# Fitting a nanobody to a hydrophobic patch on an SRPBCC family protein

An exposed hydrophobic patch poses a problem of fit: a binder must displace water from nonpolar side chains without leaving gaps, colliding with them or burying nearby charges unpaired. The target here, an SRPBCC family protein from a Solirubrobacterales bacterium, presented such a patch along a mostly helical stretch beside a loop and strand. All structures and effects on binding described here were predicted by computation, and none was measured.

Target sequence: MSDGGDAAAFAFVSRWELSAPREAVWDALVDFNNWPRWWPALEKVVETIHGGPDGIGQKATAAWRGPFGYSLNMEIEAVERIHPDYLRGVAAGDVEGEGVWRLGDGGDGWTSIEFDWNVRATKRWMVALAPVARPLFVSGHDHVMKEGAQGLANHLSCDLRDFSASAD

Starting nanobody (VHH): QVQLVESGGGLVQSGDSLRLSCTASGRTSNILYSGWYRQAPGKRRELVADILSNGDKDYADSVKGRFTISRDNTKDTVYLQMNSLKPEDTAVYYCNALTLSGQGFYWGKGTQVTVSS

Folding the sequences together gives this model.
């Protein structure tokens, strides 16, 4: 299968701010095994490799179900962490690529959060239908990310502001 | 926005045939994908067969040669012809469809197929 990747490849960026300390946001994000407790679209995480002292090399399977009635199953590996600002993971399975979290100063005690998700879909129907269904896939991702941003705010008992999302 | 209704399930004996139907109503223009899935007790839902708007079909290995998916666009109906049924085919069968006009996947409520020895 020769896939040029343009229609089935996505470069998503989501941004928001939380009224929580950066360390609290960091601690929640590195605790991947507990993401299903606060991220509605993430149905299940099963750790397969625990990772080293910094968490690098942790692998887990993740089962996502978005708003449009299909699931994505993937393995995520933690490949880079720079505490408390930067997390990078690589994905394989129903999508392949990488995700990057960047934490920063939002001012007035708020933490800024950016998530970059650069992936290609691998499922047969997604690849075949991507030229027509791309707006739906983008909308689904944006919905999942907004639910995750609010879920994280709820998990940390803080407020969410300035959520935005874009693709490509 | 889109309702999917399965029909044609029932109790049959090993070796029998059944034909399942899945009829879509509502905002049914631009159906891009239709699929049949099944779930046996204690197991996860698995793909049985699907059909894309371009006519491409795919089947689970366990049903290849025995099951055939087809679509009648004039009736917004997708069929699953199930021949040479085995007890292992016992499950609730669900259809789904992806529509642009309905902005997503929609699922039926399922129809029971039971195959006795």
């Amino acid at each position: 299968m020769s896939d040029g990747g343009d229609a089935a490849a996505f470069a998503f960026v989501s941004r928001w701010e939380l009224s929580a300390p950066r360390e609290a946001v960091w601690d929640a994000l590195v605790d991947f095994n507990n993401w299903p407790r606060w991220w509605p679209a993430l149905e299940k995480v099963v750790e397969t490799i625990h990772g080293g002292p910094d968490g690098i090399g942790q692998k887990a399977t993740a089962a996502w179900r978005g708003p449009f009635g299909y699931s994505l199953n993937m393995e995520i590996e933690a490949v880079e962490r720079i505490h408390p600002d930067y997390l990078r993971g690589v994905a394989a399975g129903d999508v392949e690529g990488e995700g990057v979290w960047r934490l920063g100063d939002g001012g007035d005690g708020w933490t800024s959060i950016e998530f970059d998700w650069n992936v290609r879909a691998t499922k047969r129907w997604m690849v075949a239908l991507a030229p027509v269904a791309r707006p739906l896939f983008v909308s689904g991702h944006d919905h999942v990310m907004k639910e995750g941003a609010q879920g994280l705010a709820n998990h940390l008992s803080c407020d969410l502001r300035d959520f935005s999302a874009s693709a490509d | 926005q889109v309702q999917l209704v399965e029909s044609g399930g029932g109790l049959v004996q090993s070796g029998d045939s059944l034909r399942l139907s899945c009829t879509a109503s509502g905002r049914t223009s631009n159906i891009l994908y239709s699929g049949w899935y099944r779930q046996a007790p204690g197991k996860r839902r698995e793909l049985v067969a699907d059909i894309l708007s371009n006519g491409d079909k795919d089947y689970a290995d366990s049903v290849k040669g025995r099951f055939t998916i087809s679509r009648d666009n004039t009736k917004d109906t997708v069929y699953l012809q199930m021949n040479s049924l085995k007890p292992e085919d016992t499950a609730v069968y669900y259809c789904n469809a992806l529509t642009l006009s309905g902005q997503g996947f929609y699922w039926g409520k399922g129809t029971q197929v039971t195959v006795s020895s």

Residues are numbered sequentially along each chain, without an antibody numbering scheme. Each round made substitutions in the template, the best nanobody up to that point.

At the start, the nanobody's binding loops (CDR1, CDR2 and CDR3) covered target Trp125, Leu129 and Val132, while its Asp50 and Asp58 formed salt bridges with target Arg124. Binder Phe105 and Trp107 met the target segment from Phe68 to Tyr70.

## The helical face

Round 1 combined Y33L, L98F, T99S and L100S. Binder Tyr33 and Leu98 had rested on target Trp125 and binder Leu100 on target Val132, while Thr99 had no steady partner. Predicted affinity increased, and this variant became the template.

Binder Leu33 now touched target Trp125 and Leu129, binder Phe98 lay against target Leu129 and Ala133, and neither serine made lasting contact. In the nanobody framework, Arg44 paired with target Glu43, although Arg45 approached the like charge of target Arg65. Binder Asp58 lost its salt bridge, and Phe105 its backbone hydrogen bond to target Phe68. Better coverage of target Leu129 may have outweighed these costs, but no substitution could be credited individually.

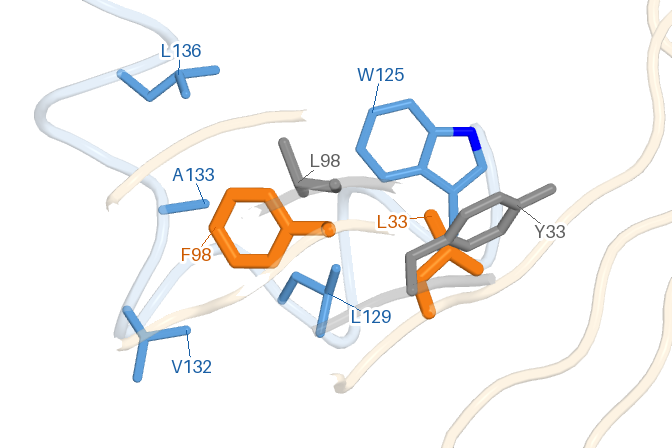
L98F and Y33L beside target Trp125, Leu129 and Ala133, with old side chains in gray, new ones in orange and target residues in blue. Here and below, any dashes link polar atoms that lie close in one sampled model; some don't hold up in repeat predictions, and the text doesn't count them.

## The margins of CDR2 and CDR1

Round 2 made K57P at a CDR2 lysine that only grazed target Arg124. Predicted binding was weaker, so lysine stayed. Proline grazed the same arginine and binder Asp56 gained a salt bridge to it, but binder Leu52 left target Trp125, and binder Trp107 lost contacts with target Phe68 and Gly69. Proline's constrained backbone may have shifted how the nanobody sat.

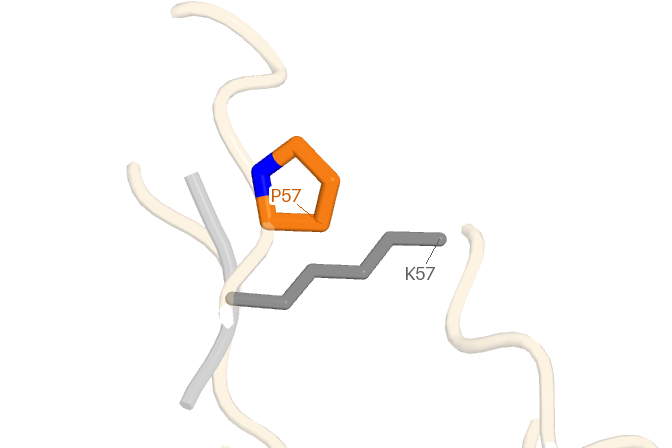
K57P, with no target residue near enough to be drawn.

In round 3, D56G removed a CDR2 side chain that had no stable contact with the target. Predicted affinity was essentially unchanged, and the template was kept. The glycine merely brushed target Arg124, suggesting that this position contributed little.

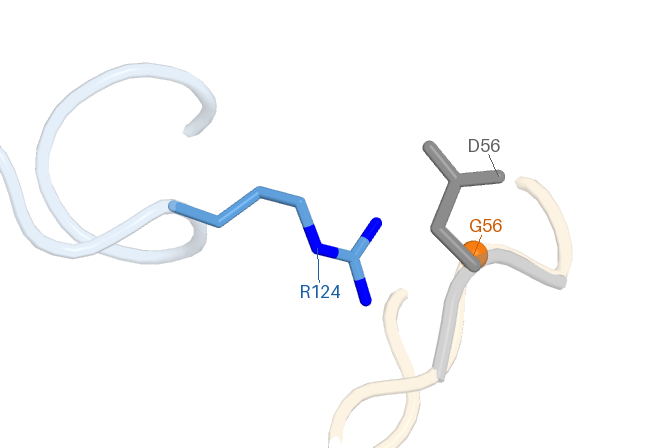
D56G near target Arg124.

Round 4 tested N30G in CDR1, where the asparagine likewise lacked a steady partner. Predicted affinity fell sharply, and the variant was dropped. It could not be placed reliably on the target. The contacts did not explain this, though glycine's flexibility might have unsettled the loop.

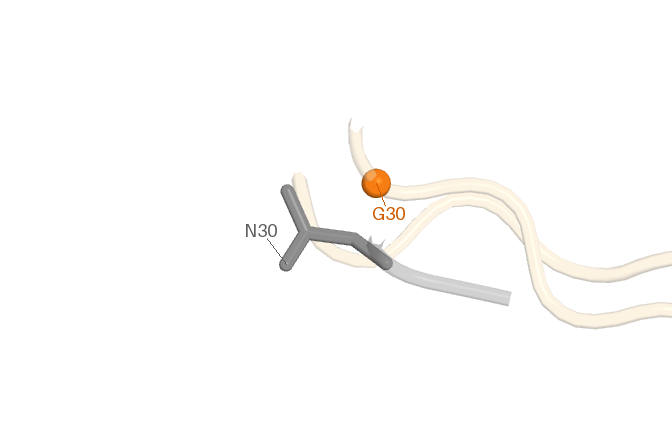
N30G laid onto the earlier design's pose, with no target residue close enough to show.

## CDR3 and the nonpolar surface around target Leu136

Round 5 brought together L32F, L33I, K57Y and F105W. Binder Leu32 and Leu33 had shared target Leu129, with Leu33 also on target Trp125, and binder Lys57 had skimmed target Arg124. Binder Phe105 had nestled among target Tyr70, Trp125 and Leu136. Predicted binding was much weaker, and none of the substitutions was kept. No dependable binding orientation emerged. Larger or differently branched side chains may have crowded the interface, but the cause was not isolated.

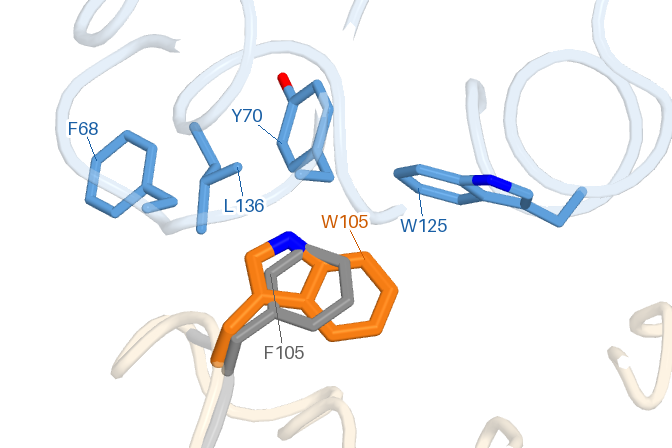
F105W laid onto the earlier design's pose, among target Phe68, Tyr70, Trp125 and Leu136.

Round 6 made F105N alone, exchanging the ring that met target Tyr70, Trp125 and Leu136 for a small amide. A large decrease in predicted affinity followed, and phenylalanine remained. The modelled complex became uncertain, probably because asparagine was too short and polar to bridge the target's strand and helices.

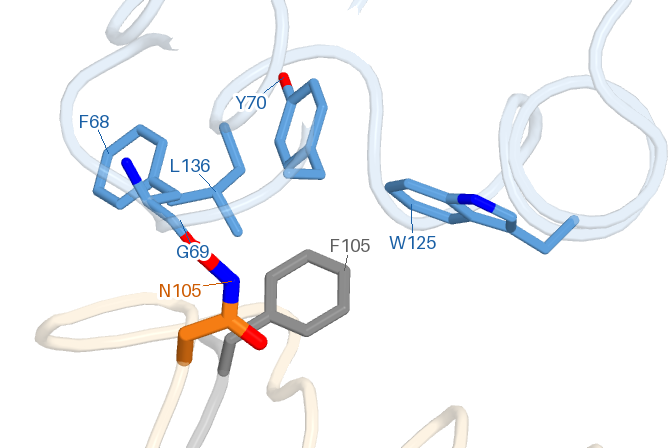
F105N with target Phe68, Tyr70, Trp125 and Leu136.

Round 7 introduced N54S, K57P, F98L and G104R. Binder Phe98 had lain on target Leu129 and Ala133. Binder Lys57 and Gly104 had lightly touched target Arg124 and Leu136, respectively, and Asn54 had no regular partner. Predicted affinity decreased, leaving the template in place.

Binder Leu98 returned to target Trp125, and binder Arg104 leaned on target Phe68. Binder Asp56 and Asp58 gained salt bridges to target Arg124, while the bridge to target Glu43 disappeared. Losing the ring plausibly mattered, but K57P had already weakened predicted binding by itself.

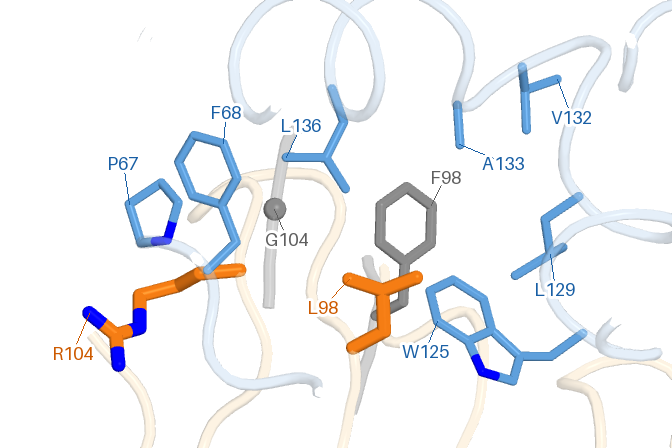
F98L and G104R with target Phe68, Trp125, Leu129, Ala133 and Leu136.

In round 8, G104Q placed a long polar side chain where glycine had just reached target Leu136. Predicted binding stayed about level, and the substitution was not adopted. Glutamine made similarly faint contact, and binder Gln103 gained a hydrogen bond to the backbone of target Val132, apparently without net benefit.

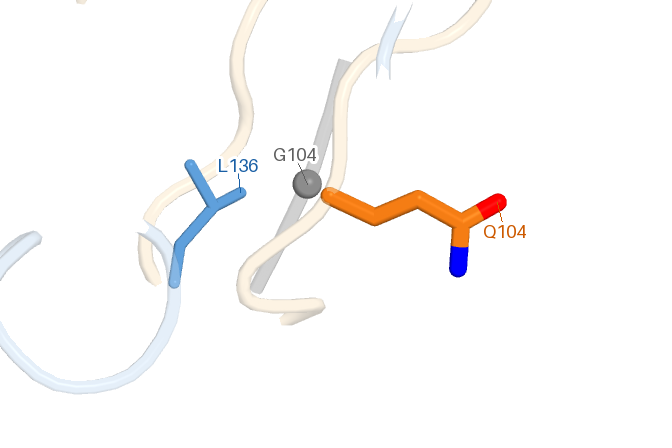
G104Q next to target Leu136.

Round 9 tried G104T, replacing the same glycine beside target Leu136 with a short, branched residue. Predicted binding was stronger, and Thr104 entered the template. It lightly touched target Phe68 and Leu136, binder Asp58 regained its salt bridge with target Arg124, and binder Gln103 bonded to the backbone of target Val132. Since that hydrogen bond had also appeared with G104Q, it was unlikely to be the whole explanation. Threonine may have steadied CDR3 in a suitable shape.

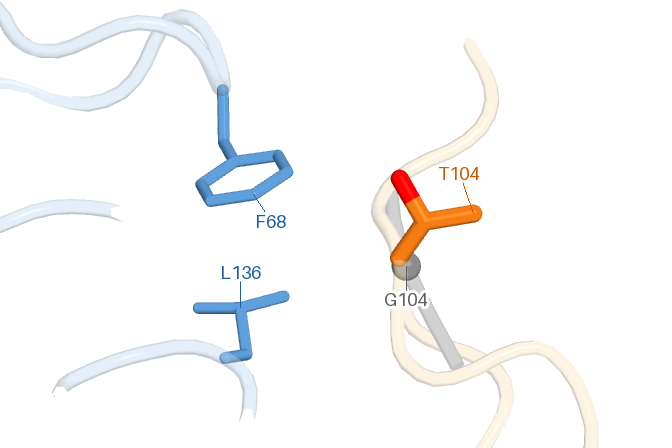
G104T next to target Phe68 and Leu136.

Round 10 made F98I at a ring that by then contacted target Leu129, Ala133 and Leu136. Predicted affinity dropped steeply, so Phe98 was retained. The variant had no trustworthy placement on the target. Hydrophobicity alone seemed insufficient here: isoleucine branches close to the backbone and lacks the reach and flat face of phenylalanine.

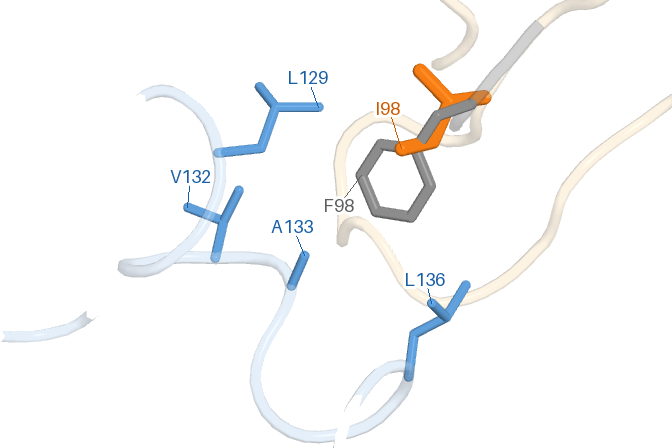
F98I laid onto the earlier design's pose, facing target Leu129, Val132, Ala133 and Leu136.

## Across the interface, from target Arg124 to Phe68

Round 11 combined L32F, L52V, D58S and S100A. Binder Leu32 had touched target Leu129, and binder Leu52 had covered target Trp125, Ala128 and Leu129. Binder Asp58 had paired with target Arg124, while Ser100 had scarcely reached target Val132. Predicted binding weakened greatly, and the set was discarded. No reliable complex was obtained. Altered packing and removal of the salt bridge were both plausible causes.

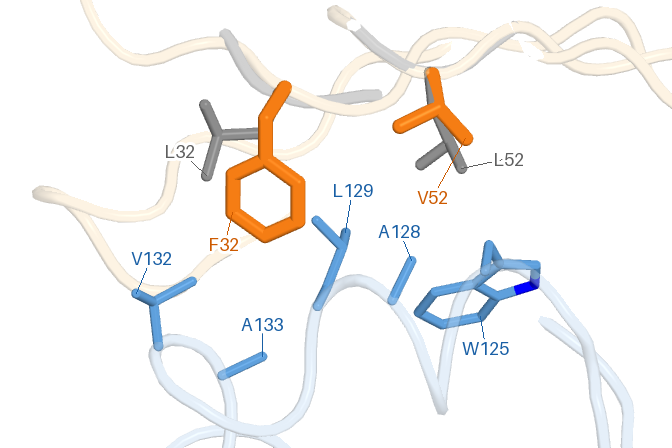
L32F and L52V laid onto the earlier design's pose, near target Trp125, Ala128, Leu129 and Val132.

In round 12, T104I replaced the threonine at the edge of target Phe68 and Leu136. Predicted affinity decreased, and threonine stayed. Isoleucine found no steady partner. Binder Asp50 gained a salt bridge to target Arg124, but the backbone of binder Lys57 lost its hydrogen bond to that residue, and binder Leu52 shifted from target Trp125 to Arg124. Threonine and isoleucine both branch at the beta carbon, so threonine's advantage probably involved its smaller size or its hydroxyl.

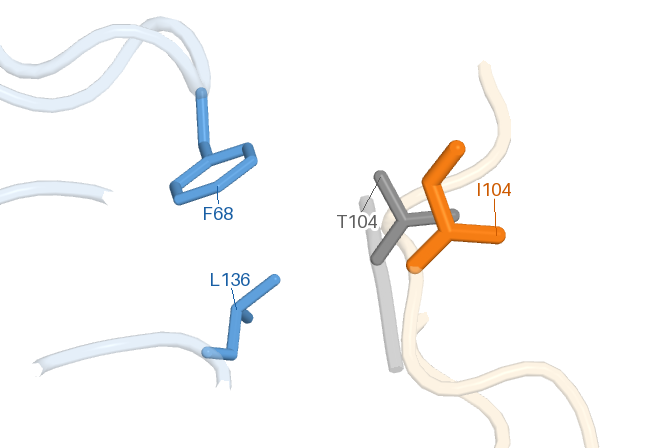
T104I with target Phe68 and Leu136.

Round 13 made L33V, F98L, Q103M and T104R. Binder Leu33 and Phe98 had covered the target's helical face from Trp125 to Leu136. Binder Gln103 had bonded to the backbone of target Val132, and Thr104 had brushed target Phe68 and Leu136. The result was far weaker predicted binding, and the template stood. The nanobody's position became uncertain, perhaps because nonpolar side chains shrank while methionine removed a hydrogen-bonding amide.

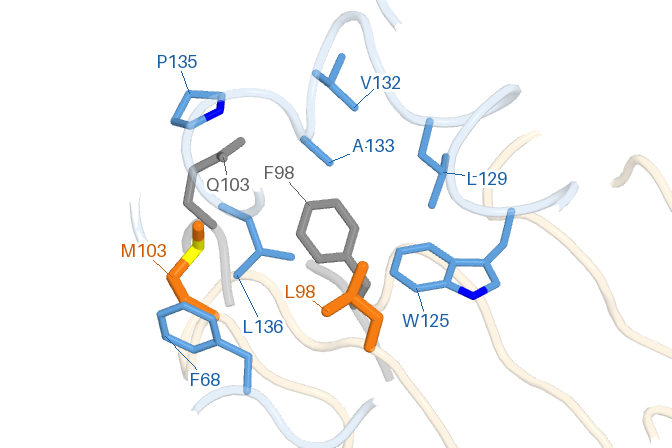
F98L and Q103M with target Leu129, Val132, Ala133, Pro135 and Leu136.

Round 14 tested L52F, enlarging the leucine that sat on target Trp125, Ala128 and Leu129. Predicted affinity decreased greatly, and leucine was kept. No convincing arrangement of the complex emerged. A rigid ring may have been harder to accommodate against this helix.

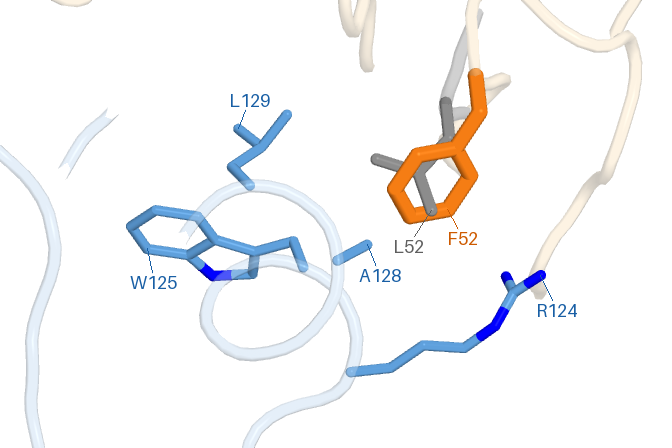
L52F against target Arg124, Trp125, Ala128 and Leu129.

## The CDR3 turn and the CDR2 flank

Round 15 introduced G102E at a CDR3 glycine with no persistent target contact. Predicted affinity increased, and Glu102 was carried forward. The glutamate had no steady partner either, but neighboring Gln103 gained a hydrogen bond to the backbone of target Leu136. The benefit was therefore probably indirect, perhaps arising from a less flexible turn.

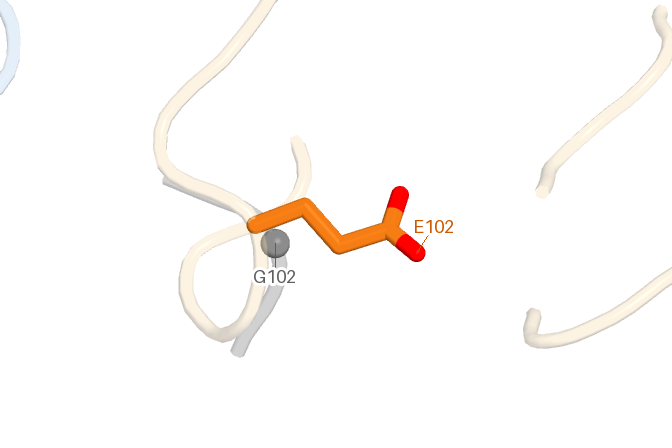
G102E, with no target residue within drawing distance.

Round 16 combined K57R, D58V, F98Y and T104V. Binder Lys57 had grazed target Arg124, with which binder Asp58 formed a salt bridge. Binder Phe98 had pressed against target Leu129, Ala133 and Leu136, and Thr104 against target Phe68. Predicted binding was much weaker, and nothing was retained. The complex could not be modelled with confidence. Losing the charge pair or pushing a tyrosine hydroxyl into nonpolar surroundings could each have contributed.

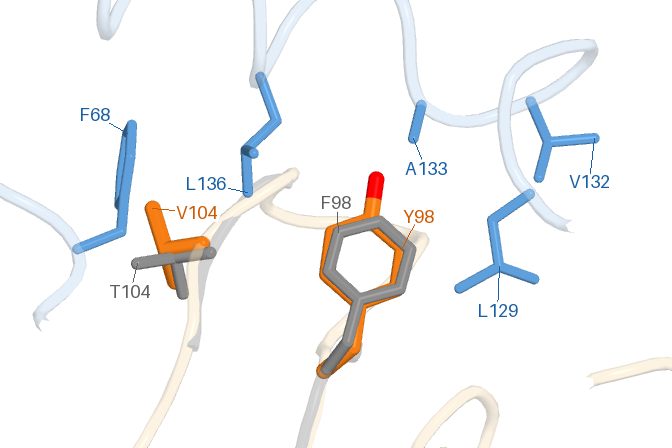
F98Y and T104V laid onto the earlier design's pose, near target Phe68, Leu129, Ala133 and Leu136.

Round 17 repeated L52F on the template containing Glu102, where binder Leu52 touched target Ala128 and Leu129. Predicted affinity decreased, less severely than before, and leucine again stayed. The ring reached target Trp125 as well as Ala128 and Leu129, but binder Leu32 lost its hold on target Leu129, and binder Arg44 approached the like charge of target Lys44. Added bulk seemed to gain local contact at the expense of fit elsewhere.

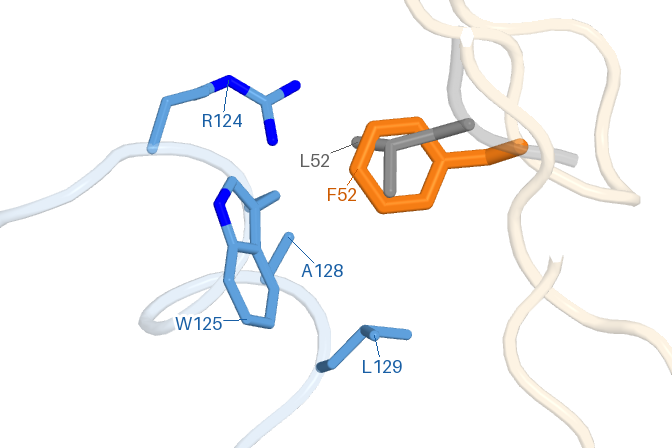
L52F beside target Arg124, Trp125, Ala128 and Leu129.

Round 18 revisited D56G, with the aspartate still lacking a steady partner. There was no appreciable change in predicted binding, and the template was kept. Glycine made no lasting contact either, again suggesting a dispensable side chain.

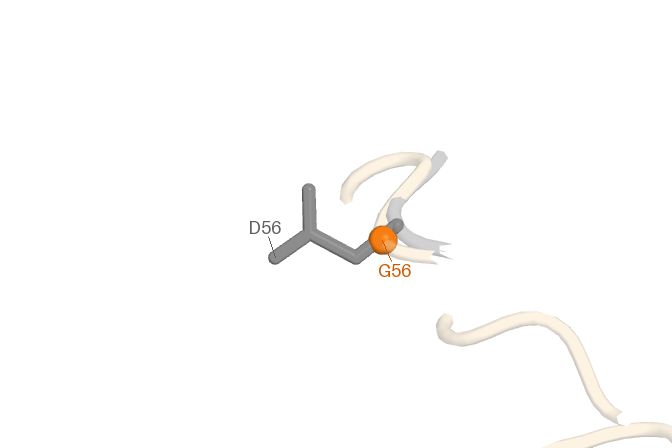
D56G, with no target residue close enough to appear.

## The whole interface

The best design carried Y33L, L98F, T99S, L100S, G102E and G104T. Its predicted binding was far stronger than that of the starting nanobody, and its interface was modelled with confidence.

Final nanobody: QVQLVESGGGLVQSGDSLRLSCTASGRTSNILLSGWYRQAPGKRRELVADILSNGDKDYADSVKGRFTISRDNTKDTVYLQMNSLKPEDTAVYYCNAFSSSEQTFYWGKGTQVTVSS

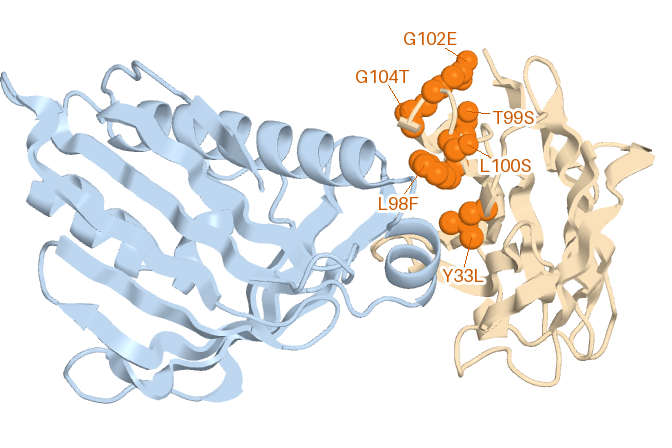
The final complex, with the target in pale blue, the binder in pale orange and side chains that differ from the start as orange spheres.

The predictions favored a nonpolar core with particular shapes. Phenylalanine suited binder position 98, over target Leu129, Ala133 and Leu136, and position 105, among target Phe68, Tyr70, Trp125 and Leu136. Leucines at binder positions 32, 33 and 52 surrounded target Leu129, although only position 52 was tested alone.

Around that core, the favored design paired binder Asp58 with target Arg124 and binder Arg44 with target Glu43. Binder Gln103 and Trp107 hydrogen-bonded to the target backbone. In CDR3, the predictions preferred a small, polar threonine at 104, beside target Phe68, and glutamate over glycine at 102.

The binder changes to avoid, according to the predictions, were isoleucine at 98 or 104, asparagine at 105, phenylalanine at 52, proline at 57 and glycine at 30. Positions 57 and 30 made little or no contact, suggesting that this target needs a binder's loops to keep their shape as well as to carry well-fitted hydrophobic side chains.